Researcher: The target is a DUF2017 family protein from Naasia.

Target sequence: MTGFARVGPVLERHFDGQERALLRRLCEELAELMESAGDPAEVVPGDRVVARLLPDPYPDDAAASTEFQGFVRSRLAEDKAGTVRALAHDLSSGDADVGVLVRLDEQRIEVWLRGLTDLRLALFERAEEEWDRSQRRSLEQLLDWLGWLLSDLLDQLDG

Starting minibinder: PRTEEEKEELRKILEEIHRIIFKAVAKALLELYKQGEISEDELFQGISKITNELNMIIEEIVNQ

Modeller: All structures and binding outcomes here are computed predictions, not measurements.

Researcher: The first trial is N52K. The binder's Asn52 hydrogen-bonds to the target's Lys80 and rests against its Arg114. What happens?

Modeller: Predicted binding is sharply reduced, and the binder has no reliable placement. A lysine here would probably be repelled by those positive neighbours. The starting design remains the reference for comparison.

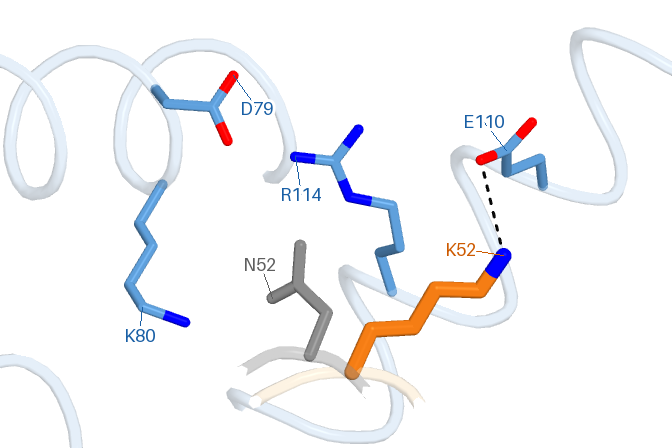
N52K near the target's Asp79, Lys80, Glu110 and Arg114, with the old side chain gray, the new one orange and target residues blue. The close-ups each come from a single predicted structure, whose polar contacts are dashed; the text goes by what most predictions agree on, which may be fewer bonds.

Researcher: What about R11F? The binder's Arg11 touches the target's Phe124 and lies near its similarly charged Arg120.

Modeller: It underperforms in silico. Phe11 meets the target's Leu121 and Phe124, while the binder's Thr51 loses contact with the target's Pro55. Replacing a repulsion with hydrophobic contact looks favorable, so the local chemistry does not explain this result.

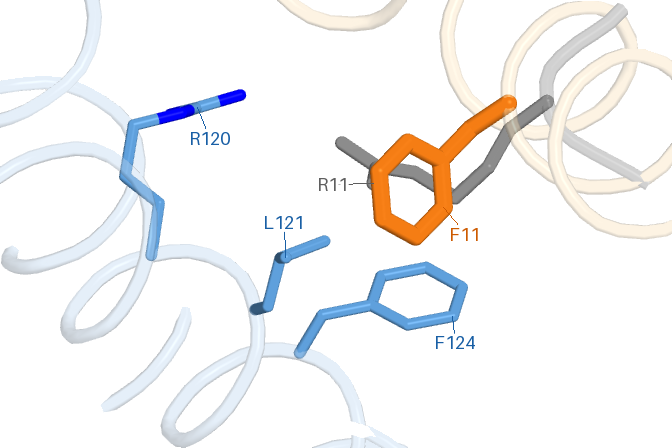
R11F with the target's Arg120, Leu121 and Phe124.

Researcher: In K27R, the original lysine lies against the target's Tyr58. How does arginine fare?

Modeller: Predicted binding is improved, and K27R enters the reference. Arg27 keeps the Tyr58 contact and hydrogen-bonds to the backbone of the target's Pro57. That hold on the loop may outweigh a salt bridge lost between the binder's Glu15 and the target's Arg52.

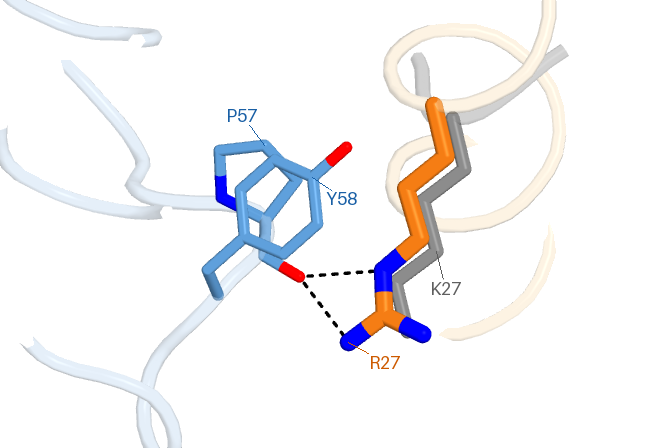
K27R with the target's Pro57 and Tyr58.

Researcher: L43R/F44Q changes neighbours on the binder's second helix. Leu43 touches the target's Phe71, and Phe44 its Arg75 and Leu76.

Modeller: The pair is predicted to diminish binding severely, leaving no dependable binding arrangement. Polar side chains probably suit this largely hydrophobic patch poorly, and arginine adds positive charge near Arg75. Their separate effects are unknown.

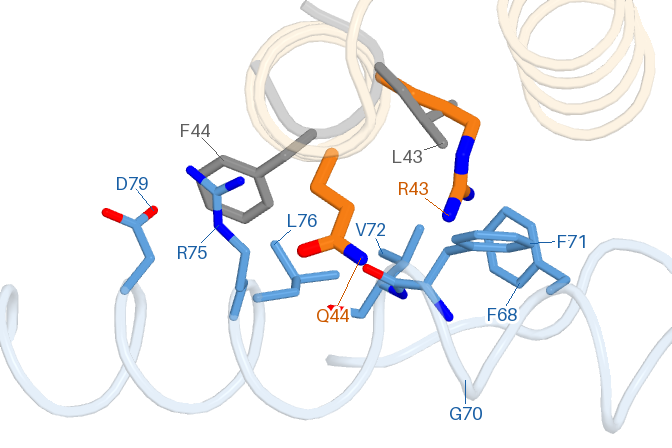
L43R/F44Q overlaid on the earlier pose, with the target's Phe68, Phe71, Val72, Arg75, Leu76 and Asp79.

Researcher: And T51A? The binder's Thr51 only grazes the target's Leu53, Pro55, Leu76 and Lys80.

Modeller: Predicted binding is reduced. Ala51 makes no consistent target contact, and the binder's Asn63 loses its hold on the target's Gly147. Threonine may fill space that helps seat the helix.

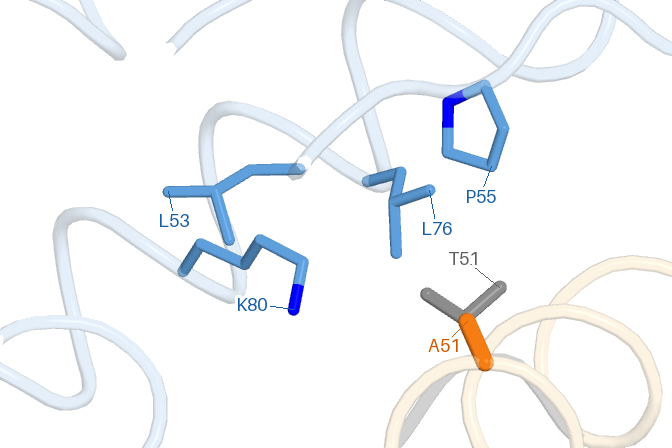
T51A with the target's Leu53, Pro55, Leu76 and Lys80.

Researcher: What does E59Q do? The binder's Glu59 forms a salt bridge with the target's Arg120 and touches its Thr117 and Leu121.

Modeller: This variant underperforms the reference in silico. Gln59 hydrogen-bonds to Arg120 and touches the target's Thr117 and Leu150, and the Asn63 contact with Gly147 again disappears. A neutral amide is probably a weaker partner for arginine than a carboxylate.

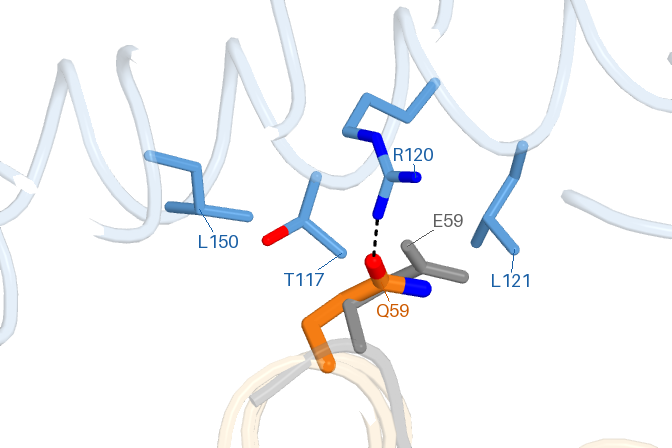
E59Q with the target's Thr117, Arg120, Leu121 and Leu150.

Researcher: In L30M, the binder's leucine starts among the target's Tyr58, Phe68 and Phe71. What is the outcome?

Modeller: The mutation is predicted to boost binding and joins K27R in the reference. Met30 keeps both phenylalanine contacts and exchanges Tyr58 for the target's Glu67. Its flexible, unbranched chain may fit the aromatic surface better. The binder's Glu15 also regains its salt bridge with the target's Arg52.

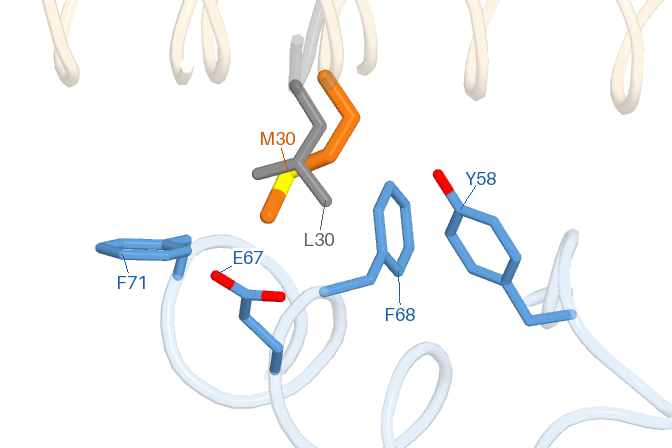
L30M with the target's Tyr58, Glu67, Phe68 and Phe71.

Researcher: How about N52D/E59Q? The binder's Asn52 contacts the target's Lys80 and Arg114, while Glu59 pairs with the target's Arg120.

Modeller: Predicted binding is reduced. Asp52 forms salt bridges with Lys80 and Arg114, but also sits near the target's negative Asp79 and Asp118, which may offset the attraction. Gln59 has only a hydrogen bond to Arg120. Since E59Q was unfavorable alone, the aspartate's own effect is unclear.

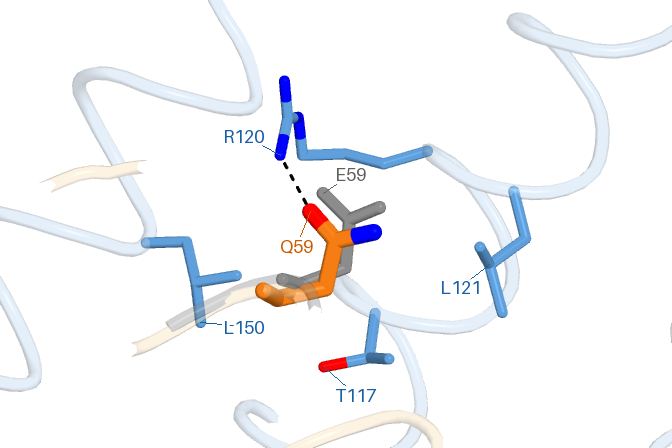
E59Q from N52D/E59Q, with the target's Thr117, Arg120, Leu121 and Leu150.

Researcher: Y33W/E59Q alters the binder's Tyr33, which leans on the target's Phe71, along with the Glu59 that pairs with Arg120. What follows?

Modeller: It underperforms by a wide margin in silico. Trp33 still touches Phe71, but the binder's Met30 no longer does, and Gln59 again trades the salt bridge for a hydrogen bond. The larger ring may crowd out methionine, though this trial does not isolate its effect.

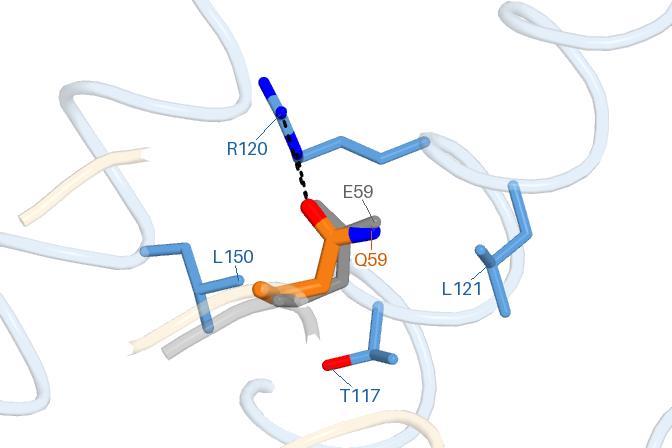
E59Q from Y33W/E59Q, with the target's Thr117, Arg120, Leu121 and Leu150.

Researcher: And E15Q/Y33V? The binder's Glu15 has its salt bridge to the target's Arg52, and Tyr33 its contact with the target's Phe71.

Modeller: Predicted binding is greatly reduced, and the binder sits differently. Neither Gln15 nor Val33 keeps steady contact with the target. Removing a charge pair and an aromatic contact together may leave too little to hold the original orientation.

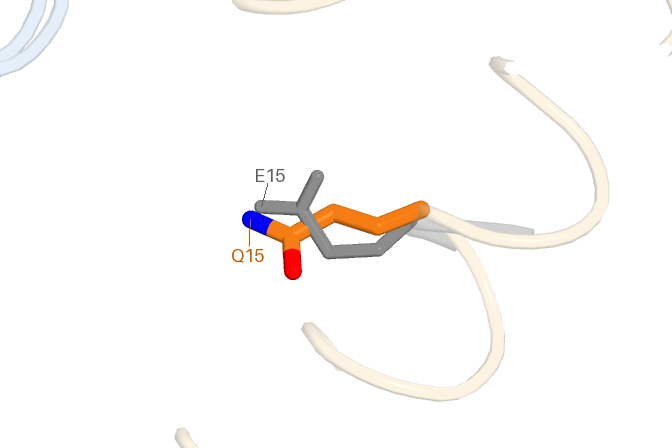
E15Q with the earlier binder overlaid on the variant's pose and no target residue near enough to draw.

Researcher: What about F44M, at the binder's phenylalanine that rests against the target's Arg75 and Leu76?

Modeller: It is predicted to diminish binding drastically, and the model cannot place the binder with confidence. Methionine is hydrophobic too, so the broad, rigid ring probably matters. That would also fit the earlier result with L43R/F44Q.

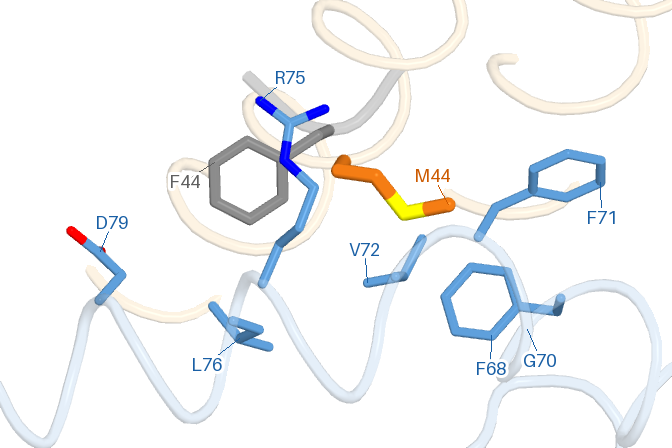
F44M overlaid on the earlier pose, with the target's Phe68, Phe71, Val72, Arg75, Leu76 and Asp79.

Researcher: In R27E/N63L, the binder's Arg27 starts with its Pro57 backbone bond and Tyr58 contact. Its Asn63 touches the target's Gly147 and hydrogen-bonds to that backbone.

Modeller: The pair outperforms the reference in silico, so both mutations are carried forward alongside L30M. Glu27 still touches Tyr58, and the binder's Lys23 takes over the bond to Pro57. Leu63 lies against the target's Gly147 and Leu150. Added hydrophobic contact and the preserved loop bond may explain the gain, but neither mutation can be credited alone.

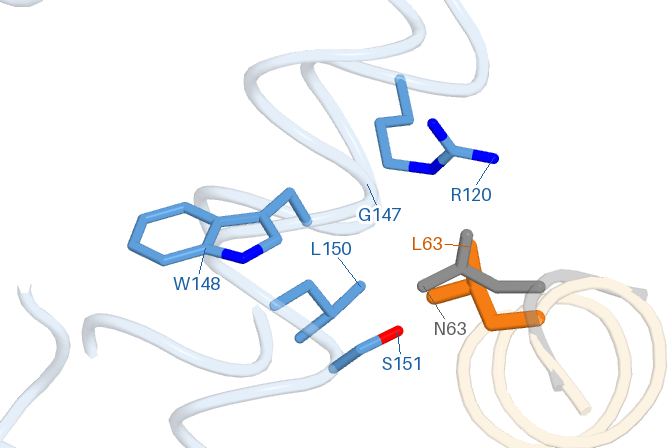
N63L with the target's Arg120, Gly147, Trp148, Leu150 and Ser151.

Researcher: How does E27R/E59Q fare? The binder's Glu27 touches the target's Tyr58, and Glu59 pairs with Arg120 while touching Thr117 and Leu150.

Modeller: Predicted binding is reduced. Arg27 recovers the Pro57 bond as Lys23 gives it up. Gln59 hydrogen-bonds to Arg120, and the binder's Leu63 gains contacts with the target's Arg120 and Phe124. The missing salt bridge is a plausible cause, although position 27 may contribute.

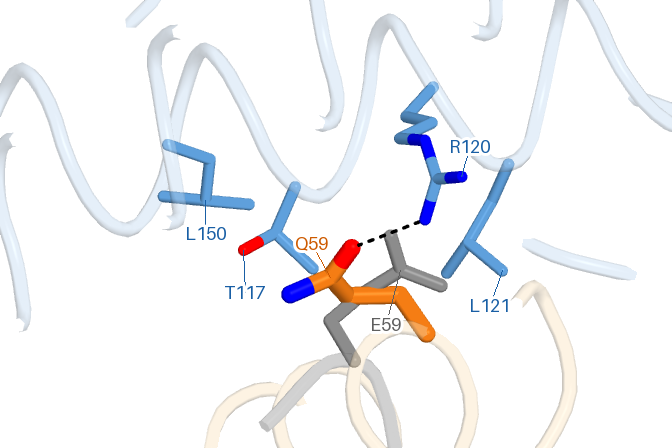
E59Q from E27R/E59Q, with the target's Thr117, Arg120, Leu121 and Leu150.

Researcher: R19Y/E59Q changes the binder's Arg19, which has no lasting target contact, and Glu59, the partner of the target's Arg120. What happens?

Modeller: The combination is predicted to diminish binding. Tyr19 hydrogen-bonds to the backbone of the target's Asp56, but Gln59 lacks the salt bridge, and the binder's Asn55 loses its hydrogen bond to the target's Arg52. Those losses may outweigh the new bond, leaving tyrosine's own value uncertain.

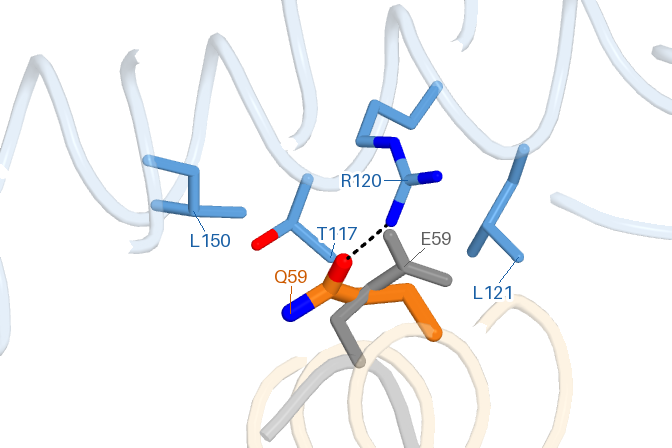
E59Q from R19Y/E59Q, with the target's Thr117, Arg120, Leu121 and Leu150.

Researcher: And K34T/D41N? The binder's Lys34 and Asp41 form salt bridges with the target's Glu67 and Arg75, respectively.

Modeller: Predicted binding is heavily reduced, with no trustworthy placement for the binder. Both replacements are neutral, so charge pairing probably helps secure this end of the helices. The trial cannot show which bridge matters more.

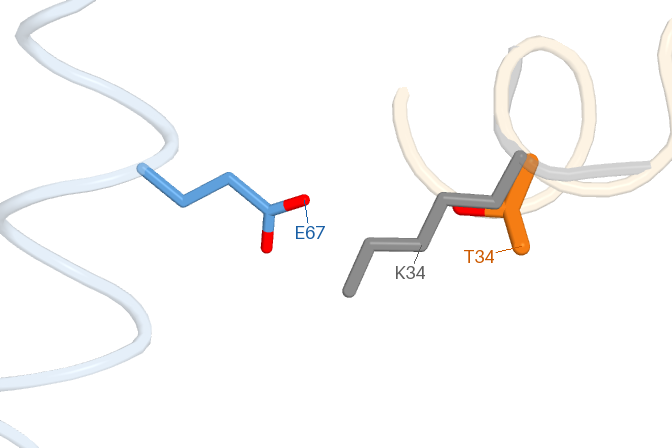
K34T overlaid on the earlier pose, with the target's Glu67.

Researcher: What does E40T do? The binder's Glu40 rests against the target's Phe71.

Modeller: Predicted binding is essentially unchanged, and the reference keeps Glu40. Thr40 also touches Phe71, which suggests that this contact does not need a negative charge.

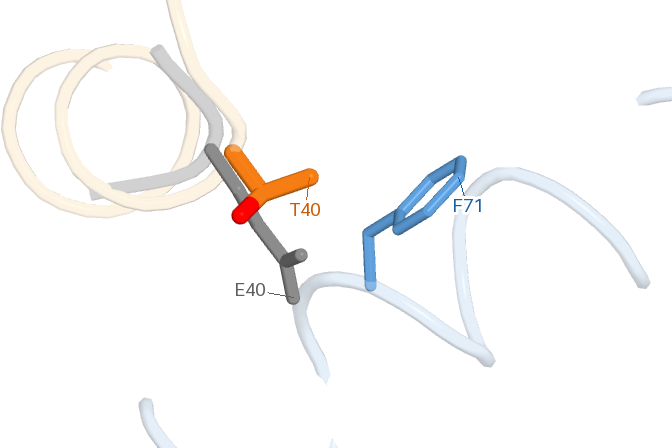
E40T with the target's Phe71.

Researcher: In R11P/F22Y, the binder's Arg11 starts against the target's Phe124 and near its Arg120. The binder's Phe22 lies against the target's Pro55 and Pro57.

Modeller: This pair underperforms in silico. Tyr22 keeps the proline contacts and adds a hydrogen bond to the Pro55 backbone. Pro11 has no consistent target contact, and the binder's Asn55 loses its bond to the target's Arg52. Proline may distort the first helix, since it lacks a backbone hydrogen-bond donor, but the two effects are not separated.

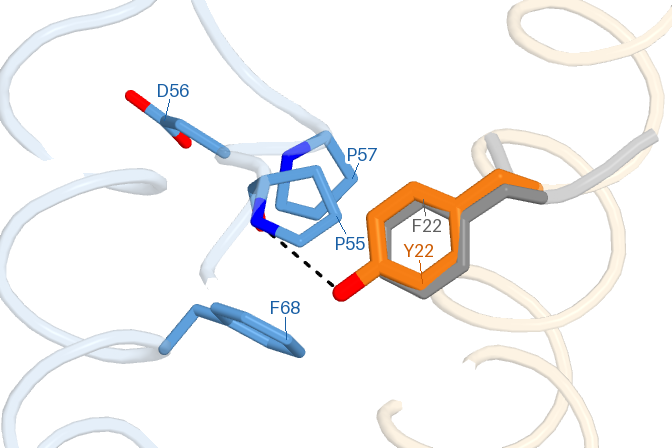
F22Y with the target's Pro55, Asp56, Pro57 and Phe68.

Researcher: Which design is best overall?

Modeller: The one carrying K27E/L30M/N63L relative to the start. Its predicted binding is greatly improved, and its interface is modelled with confidence.

Final sequence: PRTEEEKEELRKILEEIHRIIFKAVAEALMELYKQGEISEDELFQGISKITNELNMIIEEIVLQ

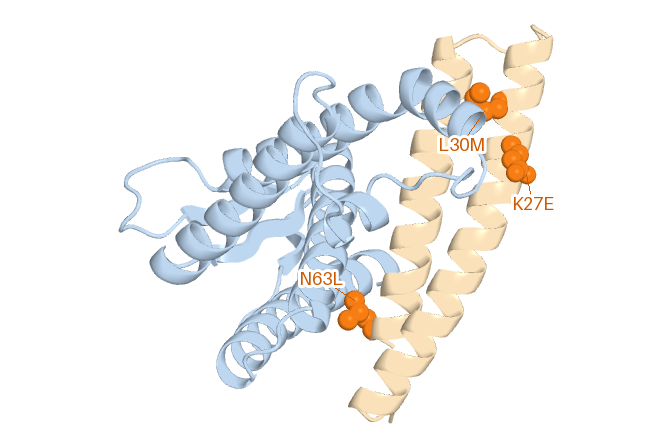
The final complex, with the target pale blue, the binder pale orange and the side chains that differ from the start as orange spheres.

Researcher: What does this target want from a binder?

Modeller: The predictions favor a hydrophobic centre on the target's helix around Phe68, Phe71 and Leu76. On the binder, that means phenylalanine at 44 and methionine over leucine at 30, with Tyr33, Leu43 and Ile47 alongside. The binder's Phe22 and a hydrogen-bond donor at 23 or 27 hold the target's Pro55 to Tyr58 loop. Leu63 reaches the target's Leu150, though its benefit appears only together with Glu27.

Around that centre, the predictions favor matched charges, most clearly the binder's Glu59 against the target's Arg120. Evidence for the binder's Glu15, Lys34 and Asp41, facing Arg52, Glu67 and Arg75, comes only from paired mutations. Thr51, Asn52 and Arg11 are worth keeping, while position 40 tolerates threonine.

The changes to avoid on the binder are lysine at 52, loss of the ring at 44, alanine at 51 and neutralizing Glu59. Resizing Tyr33 or putting proline in the first helix also looks risky, with less direct evidence.